Client: The target is an anti-sigma factor antagonist from bacteria, and the binder is a nanobody, numbered sequentially along its chain.
Target sequence: MFIKKELSKEQVLLKISLPLDGETAVTFQEYLDELLAGPHKIITFDLTEVKAINSSSLGKILLFRQKLIDQVRTFQIRGCSDQLYSVFKLILFDRIIDIKKERTITI
Starting nanobody, the first current lead: QVQLVESGGGLAKPGGSLRLSCVATGTIGPDRIWGWYRQAPGKDRELVAEIYPEGEIDYADSVKGRFTISRDDAKNAVYLQMSDLKSEDTAVYYCNIEQIRKRGLRSEEEDYWGQGTRVTVSS

The predicted pose of the binder on its target:
């Protein structure tokens, strides 16, 4: 399930509890579009419960991040498994996205 | 027909402590986010603390390290332990449940609110 939670006027959290794959791709894009159209300056993903992610979904995250940068908005990840974090390090996402494995979310 | 009943508000001195309680009546699903919000005079209502169904907790920066949220699922209750109270903590505190319902792959949220309990911190 996807849960979008407004933490403050400045920050929104997207918590994802589904694999990011072909079956979730349309819904994932819908949430990305809603966040892009939204007013929050800081977008935080909680990926603690994401067990699998495909290359198409990684591409969606990269494009989403770029669009936020163009809007002078911040993207960060707070919470992911050791396995998912290893994928992020392998593809160098940790060099361009502020990622912490621990779910420490500050409002 | 969900009702939230807060208790435990009142007067405190700076540096003091209060414990807020909130008990829900009615049937609420397991996918619920418990929250405490507060509203000071002339200000917007703001999130103080929340606890997710899986146990993840978020705190506002202004209360982190001083306040502790906890829940008792058997009693259908949520608590806010407030320590090292400051005058800036003066507000009406509201209990909230955000009920999460799955609609396909999306979620739908419904909020229930208590009537609030007043906390005043003054010297």
């Amino acid at each position: 399930m996807f849960i979008k939670k407004e933490l403050s006027k400045e920050q929104v959290l997207l918590k994802i509890s589904l694999p990011l794959d072909g079956e979730t791709a349309v819904t994932f894009q819908e949430y990305l579009d809603e966040l892009l159209a939204g007013p929050h300056k800081i977008i935080t993903f909680d990926l603690t419960e994401v067990k699998a992610i495909n290359s198409s979904s990684l591409g969606k995250i990269l494009l989403f991040r770029q669009k936020l940068i163009d809007q002078v908005r911040t993207f960060q990840i707070r919470g992911c498994s050791d396995q998912l974090y290893s994928v992020f390090k392998l593809i160098l996402f940790d060099r361009i996205i502020d990622i912490k494995k621990e779910r420490t979310i500050t409002i | 027909q969900v009702q939230l009943v807060e208790s435990g508000g009142g007067l405190a001195k700076p540096g003091g402590s209060l414990r807020l309680s909130c008990v829900a009546t009615g049937t609420i699903g397991p996918d619920r986010i418990w929250g405490w919000y507060r509203q000071a005079p002339g200000k917007d209502r703001e999130l103080v603390a929340e606890i997710y169904p899986e146990g993840e907790i978020d705190y506002a920066d202004s209360v982190k390290g001083r306040f502790t949220i906890s829940r008792d699922d058997a009693k259908n209750a949520v608590y806010l332990q407030m320590s090292d109270l400051k005058s800036e903590d003066t507000a009406v505190y509201y209990c909230n449940i955000e009920q999460i319902r799955k609609r396909g792959l999306r979620s739908e949220e419904e909020d229930y609110w208590g009537q609030g309990t007043r906390v005043t911190v003054s010297s």
The structures are predicted, and each verdict on binding is computed from them, not measured.

Client: Trial 1 is E109D, in the third CDR loop. E109 only grazes the target's I3 and K4. Would E109D leave the binder binding the target any differently from the current lead?

Consultant: Yes, more weakly, by the prediction. The model no longer places the interface with confidence, so D109's contacts can't be read. Aspartate keeps the charge but is shorter, which may leave it less able to reach K4. The lead stays as it was.

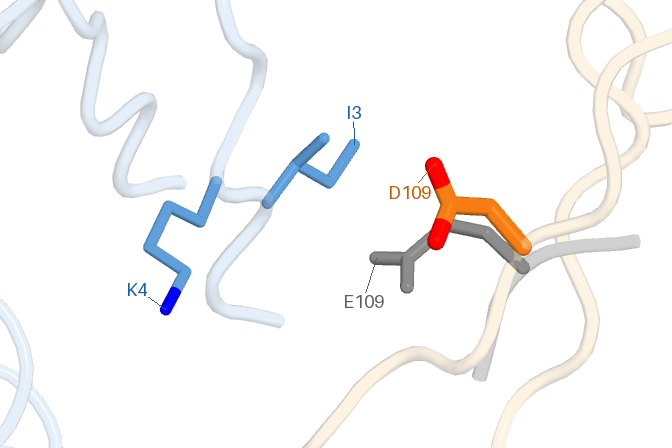
Close-up of E109D, with the old side chain in gray, the new one in orange and the target's I3 and K4 in blue. Only one of the repeated predictions is pictured each time, with dashes for its possible hydrogen bonds; the text goes by what most predictions agree on, which may be fewer bonds.

Client: Trial 2 is I100F+L105S, both in CDR3. I100 rests against the target's I3, and L105 sits among L18, T24 and T27. Is the pair harmful or helpful?

Consultant: Harmful, apparently, and by a large predicted margin. Neither new residue has a dependable position in the model. Serine gives up most of leucine's greasy surface, a likely cost, but F100 arrives at the same time and the trial can't divide the blame. The pair is dropped.

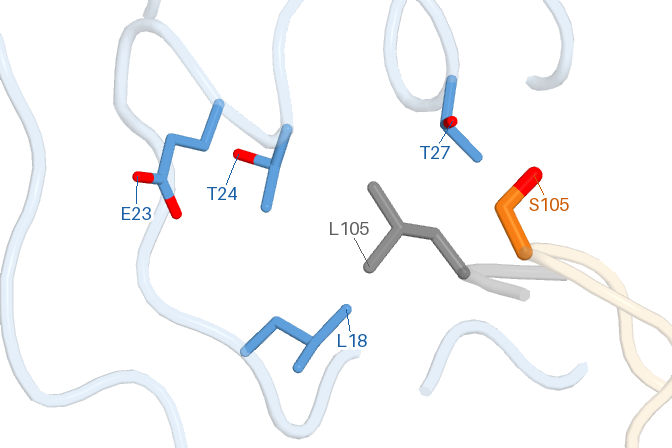
Close-up of L105S, laid onto the earlier design's pose, with the target's L18, E23, T24 and T27.

Client: Trial 3 is D58E+L105F. In CDR2, D58 forms a salt bridge with the target's R103 and lies against I105 and I107. L105 is still in its pocket by L18, T24 and T27. Claim: this variant and the current lead bind the target about equally. True or false?

Consultant: False; the variant is predicted to bind far worse. The new contacts are too uncertain to describe. Both side chains grow while keeping their general character, so a poor fit is a reasonable guess, though which change matters more is unknown. The lead doesn't move.

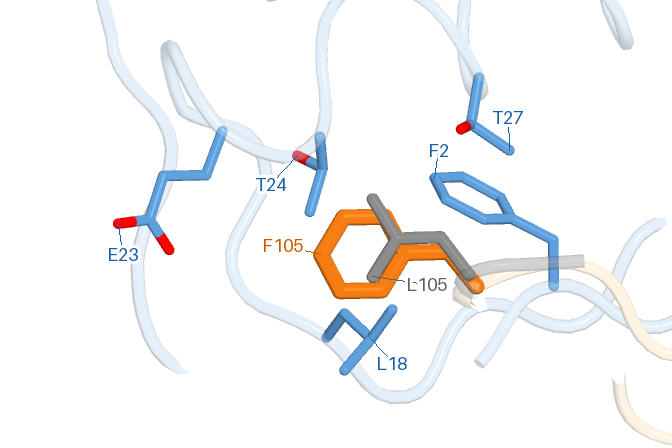
Close-up of L105F, with the target's F2, L18, E23, T24 and T27.

Client: Trial 4 is E54Y, in CDR2. E54 has only a marginal contact with the target's E49. For my report I need a short answer, if you would be so kind: what is the expected effect on binding?

Consultant: Expected to diminish it, and greatly. Tyrosine's position can't be trusted in the model. The slight contact with E49 doesn't account for so large a drop. One possible reason is the lost negative charge, since the basic K15 and R103 lie near this loop. E54 stays.

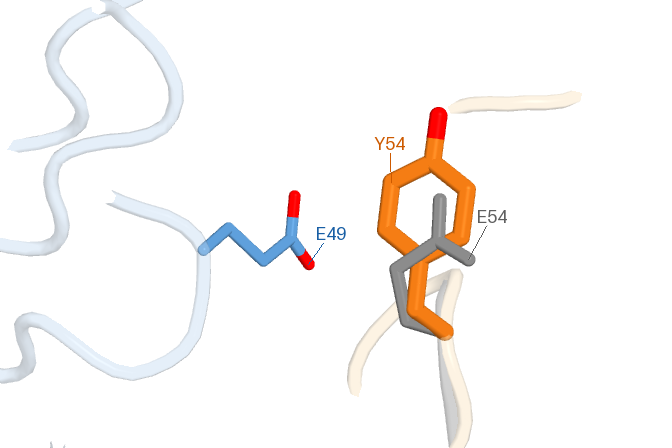
Close-up of E54Y, laid onto the earlier design's pose, with the target's E49.

Client: Trial 5 is L105M+S107N, in CDR3. L105 touches L18, T24 and T27. S107 lies against M1, its side chain hydrogen-bonds to the backbone of F2, and its own backbone hydrogen-bonds to Y31. Would the pair leave the binder binding the target any differently from the current lead?

Consultant: Yes, more weakly, as predicted. No reliable set of new contacts emerges. Methionine is still greasy and asparagine can still hydrogen-bond, so general character isn't the problem; asparagine's larger size may be part of it. The two effects can't be separated, and the lead is unchanged.

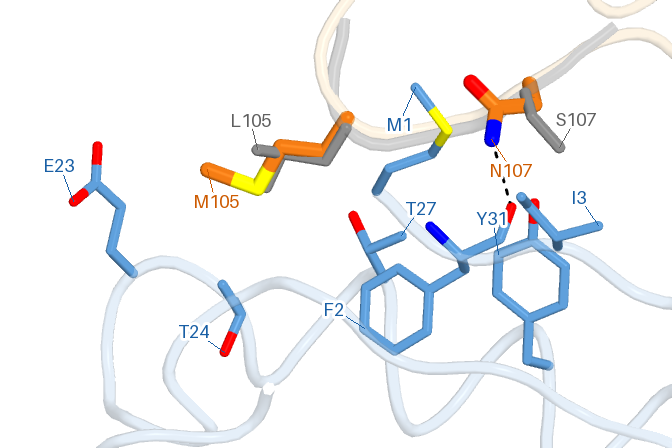
Close-up of L105M+S107N, with the target's M1, F2, I3, E23, T24, T27 and Y31.

Client: Trial 6 is S107I, which tests that serine alone. The contacts at stake are the same: M1, the backbone of F2, and Y31. Is it harmful or helpful?

Consultant: Harmful, apparently, with a large predicted loss. The interface is no longer modelled with confidence. Isoleucine's side chain can't hydrogen-bond, so the link from serine's side chain to F2 has no replacement, which probably contributes. S107 remains.

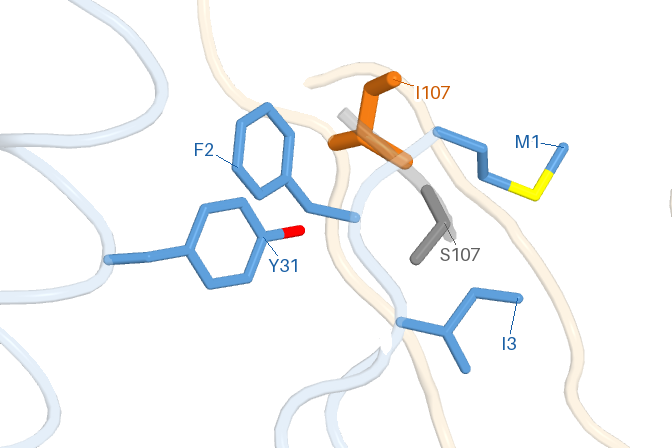
Close-up of S107I, with the target's M1, F2, I3 and Y31.

Client: Trial 7 is E56T+E98L. E56, in CDR2, has a salt bridge with the target's K15, but lies near the like-charged E49 and also touches R103. E98, in CDR3, has a salt bridge with K5 and rests against it. Claim: this variant and the current lead bind the target about equally. True or false?

Consultant: False; the variant is predicted to bind better. T56 still touches R103, and L98 still lies along K5, though both salt bridges are gone and D58 loses its contact with I105. Relief from the repulsion at E49 may help, but the changes came together and neither can claim the gain. Both are carried forward in the new lead.

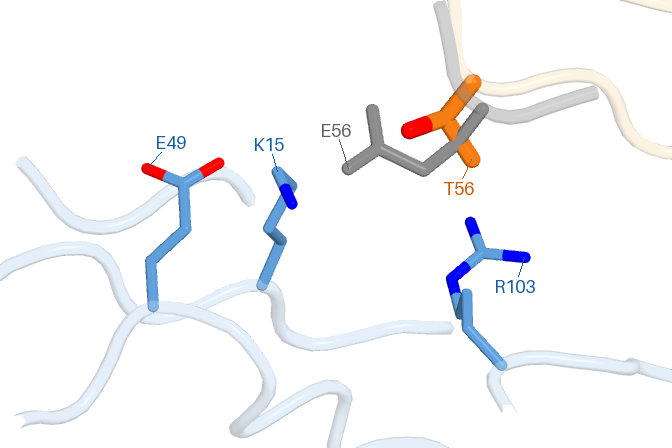
Close-up of E56T, with the target's K15, E49 and R103.

Client: Trial 8 is K102E, a reversal of charge in CDR3. K102 rests against the target's M1. For my report I need a short answer, if you would be so kind: what is the expected effect on binding?

Consultant: Expected to enhance it. E102 keeps the contact with M1. Elsewhere, D31 in CDR1 gains a contact with M1 while the framework residue L47 loses one with I107. These small shifts don't explain the improvement; the clear difference is the charge. K102E joins the lead.

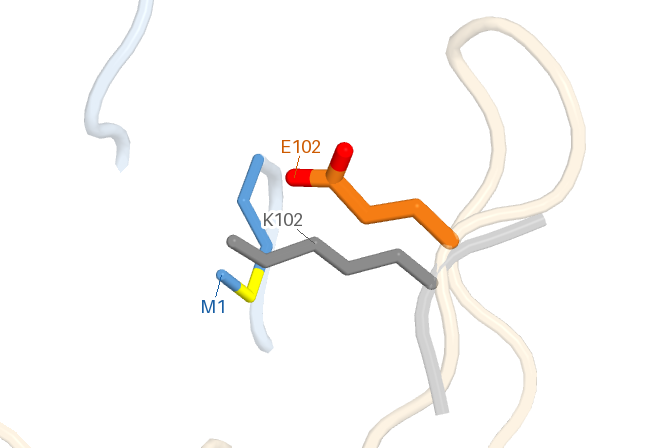
Close-up of K102E, with the target's M1.

Client: Trial 9 is E54D+S107M. In the current lead, E54 has a salt bridge with the target's K15, despite the nearby E49. S107 bonds through its side chain to the backbone of F2, and through its backbone to Y31. Would the pair leave the binder binding the target any differently from the current lead?

Consultant: Yes, far more weakly, by the prediction. The model gives no trustworthy contacts for either new residue. Methionine's side chain can't replace serine's hydrogen bond, and aspartate is shorter than glutamate, so either could hurt. The trial doesn't say which does, and both changes are dropped.

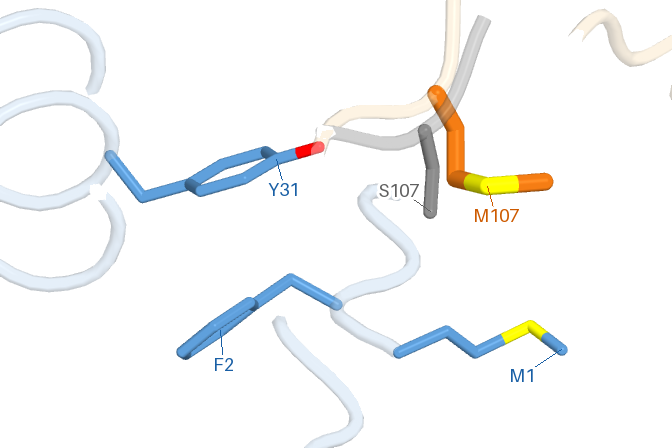
Close-up of S107M, with the target's M1, F2 and Y31.

Client: Trial 10 is L105N, a single change in CDR3. In the current lead, L105 lies against the target's T27. Is it harmful or helpful?

Consultant: Harmful, apparently, and strongly so in the prediction. N105 still touches T27, while the framework residue D44 loses its contact with K9. Asparagine is close to leucine in size but polar, so the lost greasiness is the likely trouble. L105 stays.

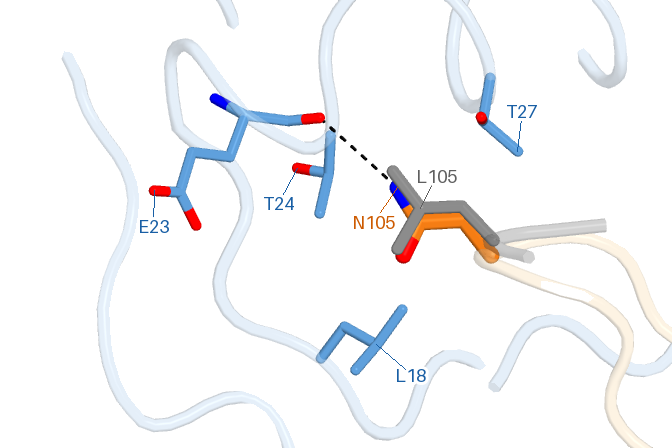
Close-up of L105N, with the target's L18, E23, T24 and T27.

Client: Trial 11 is I100D, also in CDR3. I100 sits against the target's M1 and I3. Claim: this variant and the current lead bind the target about equally. True or false?

Consultant: False; the variant is predicted to bind far worse. The nanobody settles into a different pose, with D100 scarcely reaching I3. A charged side chain is a poor partner for greasy M1 and I3, which probably undermines the original arrangement. The lead keeps I100.

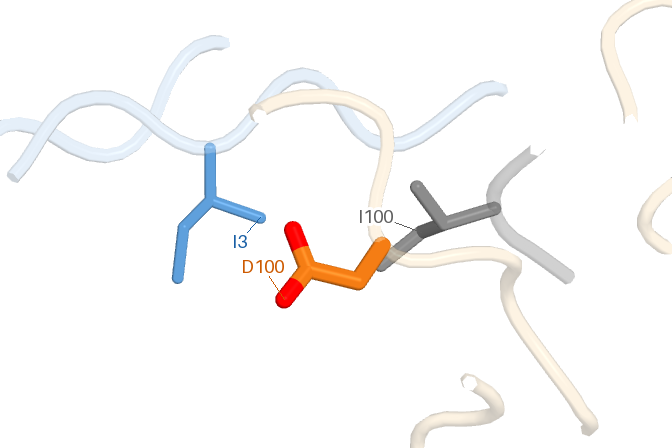
Close-up of I100D, with the old binder laid onto the new pose and the target's I3 shown.

Client: Trial 12 is G29N, in CDR1. G29 has no lasting contact with the target. For my report I need a short answer, if you would be so kind: what is the expected effect on binding?

Consultant: Expected to have no real effect. N29 doesn't touch the target either. L47 regains I107 and D31 loses M1, with no net change in the prediction. The position seems to lie outside the interface. With nothing gained, the lead keeps G29.

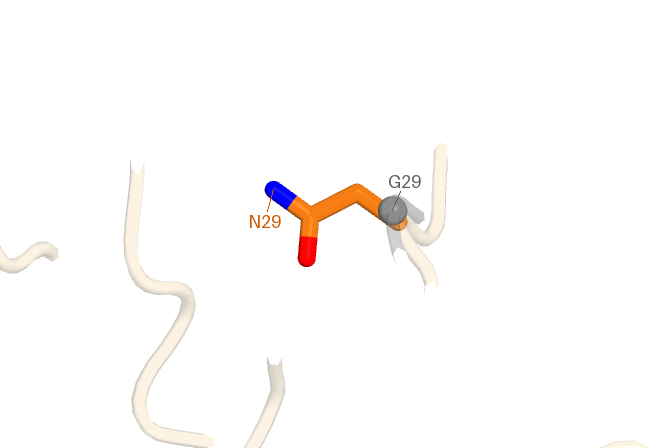
Close-up of G29N, with no target residue close enough to be drawn.

Client: Trial 13 is Y52I+R106D. Y52, in CDR2, lies along the target's K15. R106, in CDR3, has a salt bridge with E34 and touches T27 and Y31. Would the pair leave the binder binding the target any differently from the current lead?

Consultant: Yes, far more weakly, as predicted. Neither replacement can be placed with confidence. Aspartate would swap attraction to the acidic E34 for repulsion, a likely cost, while isoleucine removes an aromatic ring. Their shares can't be told apart. Y52 and R106 both stay.

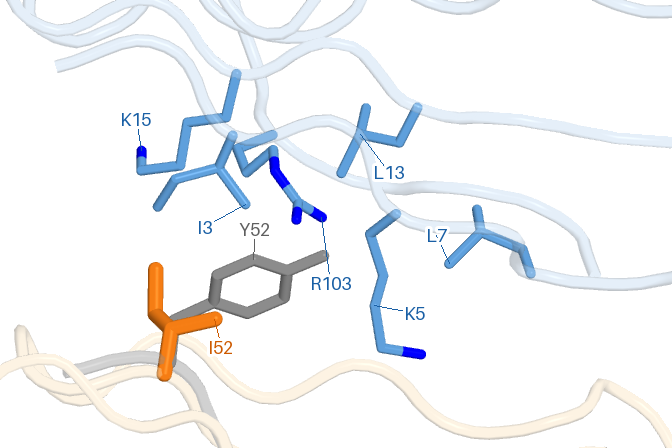
Close-up of Y52I, laid onto the earlier design's pose, with the target's I3, K5, L7, L13, K15 and R103.

Client: Trial 14 is E108R, another charge reversal in CDR3. E108 has no steady contact with the target. Is it harmful or helpful?

Consultant: Harmful, apparently, with a large predicted drop. R108 makes no steady contact either, and the only listed loss is D31's touch on M1. G29N lost that too and held level, so the contacts don't explain this result. The charge reversal is a suspect, no more. The lead keeps E108.

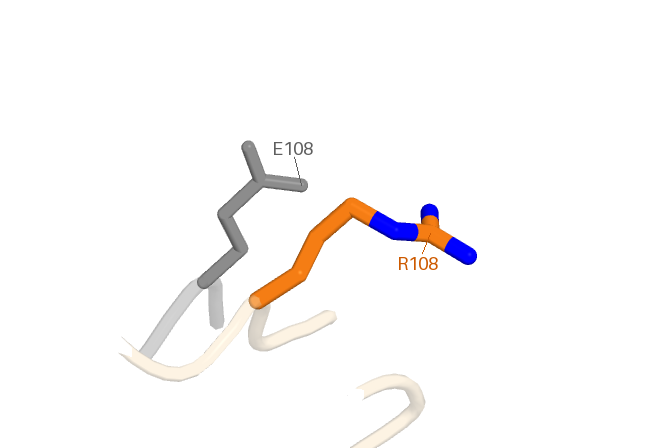
Close-up of E108R, with no target residue close enough to be drawn.

Client: Trial 15 is L105I, exchanging one greasy side chain for another of the same size. L105 touches the target's T27 in the current lead. Claim: this variant and the current lead bind the target about equally. True or false?

Consultant: False; the variant is predicted to bind far worse. Yet I105 touches L18, T24 and T27, more than leucine does in the lead, and only D31's contact with M1 disappears. The contacts don't explain the drop. It does suggest that greasiness and size alone aren't enough here. L105 stays again.

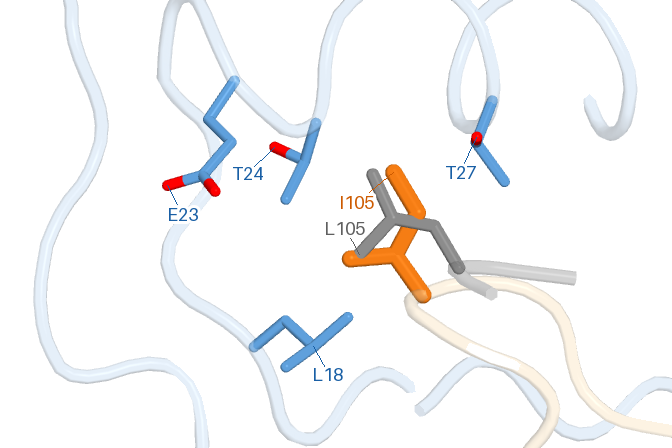
Close-up of L105I, with the target's L18, E23, T24 and T27.

Client: Trial 16 is Y52W, in CDR2. Y52 rests against the target's K15. For my report I need a short answer, if you would be so kind: what is the expected effect on binding?

Consultant: Expected to enhance it. W52 reaches I3, K5 and L13 as well as K15. L47 touches I107 again, and L105 gains L18 and a backbone-to-backbone hydrogen bond with F2, while D31 loses M1. Tryptophan's larger aromatic surface probably suits this mix of greasy residues and lysines. Y52W enters the lead.

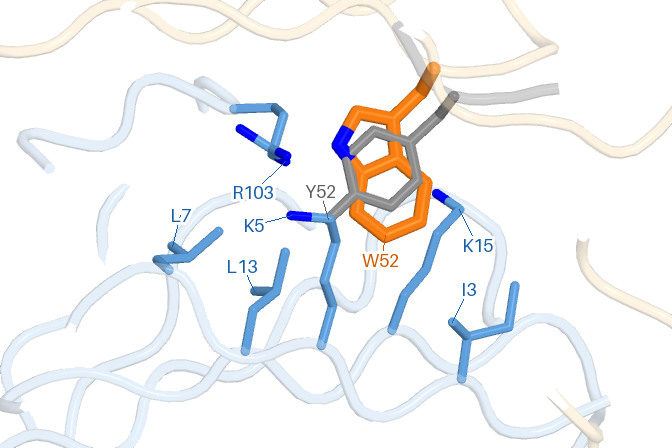
Close-up of Y52W, with the target's I3, K5, L7, L13, K15 and R103.

Client: Trial 17 is P53F, next door in CDR2. P53 has no steady contact with the target. Would P53F leave the binder binding the target any differently from the current lead?

Consultant: No, essentially no differently, by the prediction. F53 does gain a contact with I3, but E54 now sits near the target's like-charged D46. The two may offset each other. The lead keeps P53.

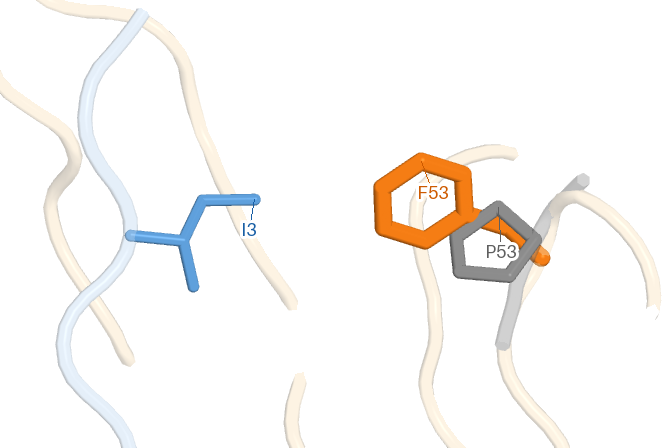
Close-up of P53F, with the target's I3.

Client: Trial 18 is P30S, in CDR1. P30 makes no steady contact with the target. Is it harmful or helpful?

Consultant: Neither, apparently. S30 makes no steady contact either, which fits a predicted result level with the lead. P30 stays.

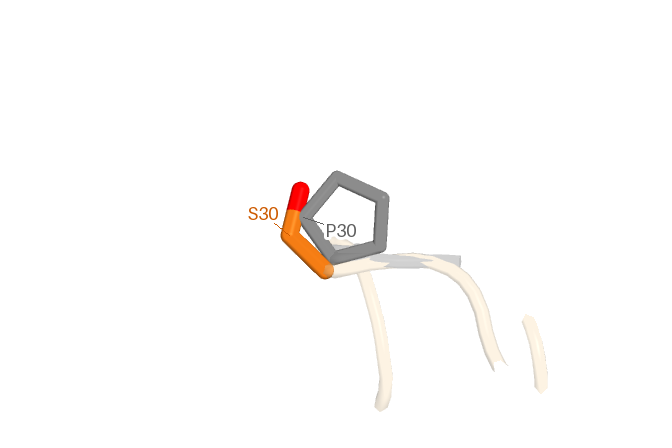
Close-up of P30S, with no target residue close enough to be drawn.

Client: That was the last trial. Which design stands as the overall best?

Consultant: The lead from trial 16, which carries E56T, E98L, K102E and Y52W. It is predicted to bind far better than the starting nanobody, through a confidently modelled interface.
Final sequence: QVQLVESGGGLAKPGGSLRLSCVATGTIGPDRIWGWYRQAPGKDRELVAEIWPEGTIDYADSVKGRFTISRDDAKNAVYLQMSDLKSEDTAVYYCNILQIRERGLRSEEEDYWGQGTRVTVSS

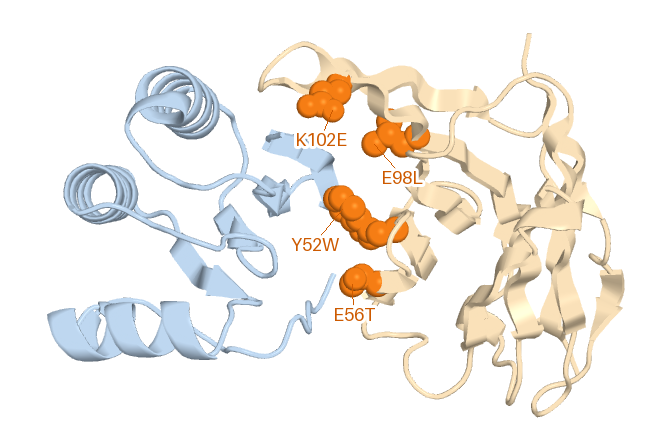
The whole final complex, with the target in pale blue, the binder in pale orange and the side chains that differ from the start as orange spheres.

Client: What does this target want from a binder?

Consultant: The predictions favor three things. The first is acids facing the target's basic residues: D44 at K9, E50 at K5, E54 at K15 and D58 at R103. Replacing E54 with tyrosine is predicted to be very costly; shortening E54 or lengthening D58 was tried only alongside other changes, so those verdicts are less certain. R106 does the reverse job, pairing with the target's E30 and E34.

The second is greasy or aromatic surface in the right places. Position 52 favors tryptophan over tyrosine, across I3, K5, L13 and K15. Position 100 favors isoleucine against M1 and I3, and aspartate there is strongly disfavored. Position 105 favors leucine: asparagine and isoleucine each fail alone in the predictions, and serine, phenylalanine and methionine fail in pairs.

The third is a small hydrogen-bonding residue at 107. Serine bonds to F2 and Y31, and isoleucine alone is predicted to cost a lot.

More acid isn't always better. Losing E56 and E98 together is predicted to help, though their shares are unknown. Yet glutamate is favored over lysine at 102, over arginine at 108 and over aspartate at 109, for reasons the contacts don't settle. Positions 29, 30 and 53 tolerated the one change tried at each, so they look like poor places to seek large gains.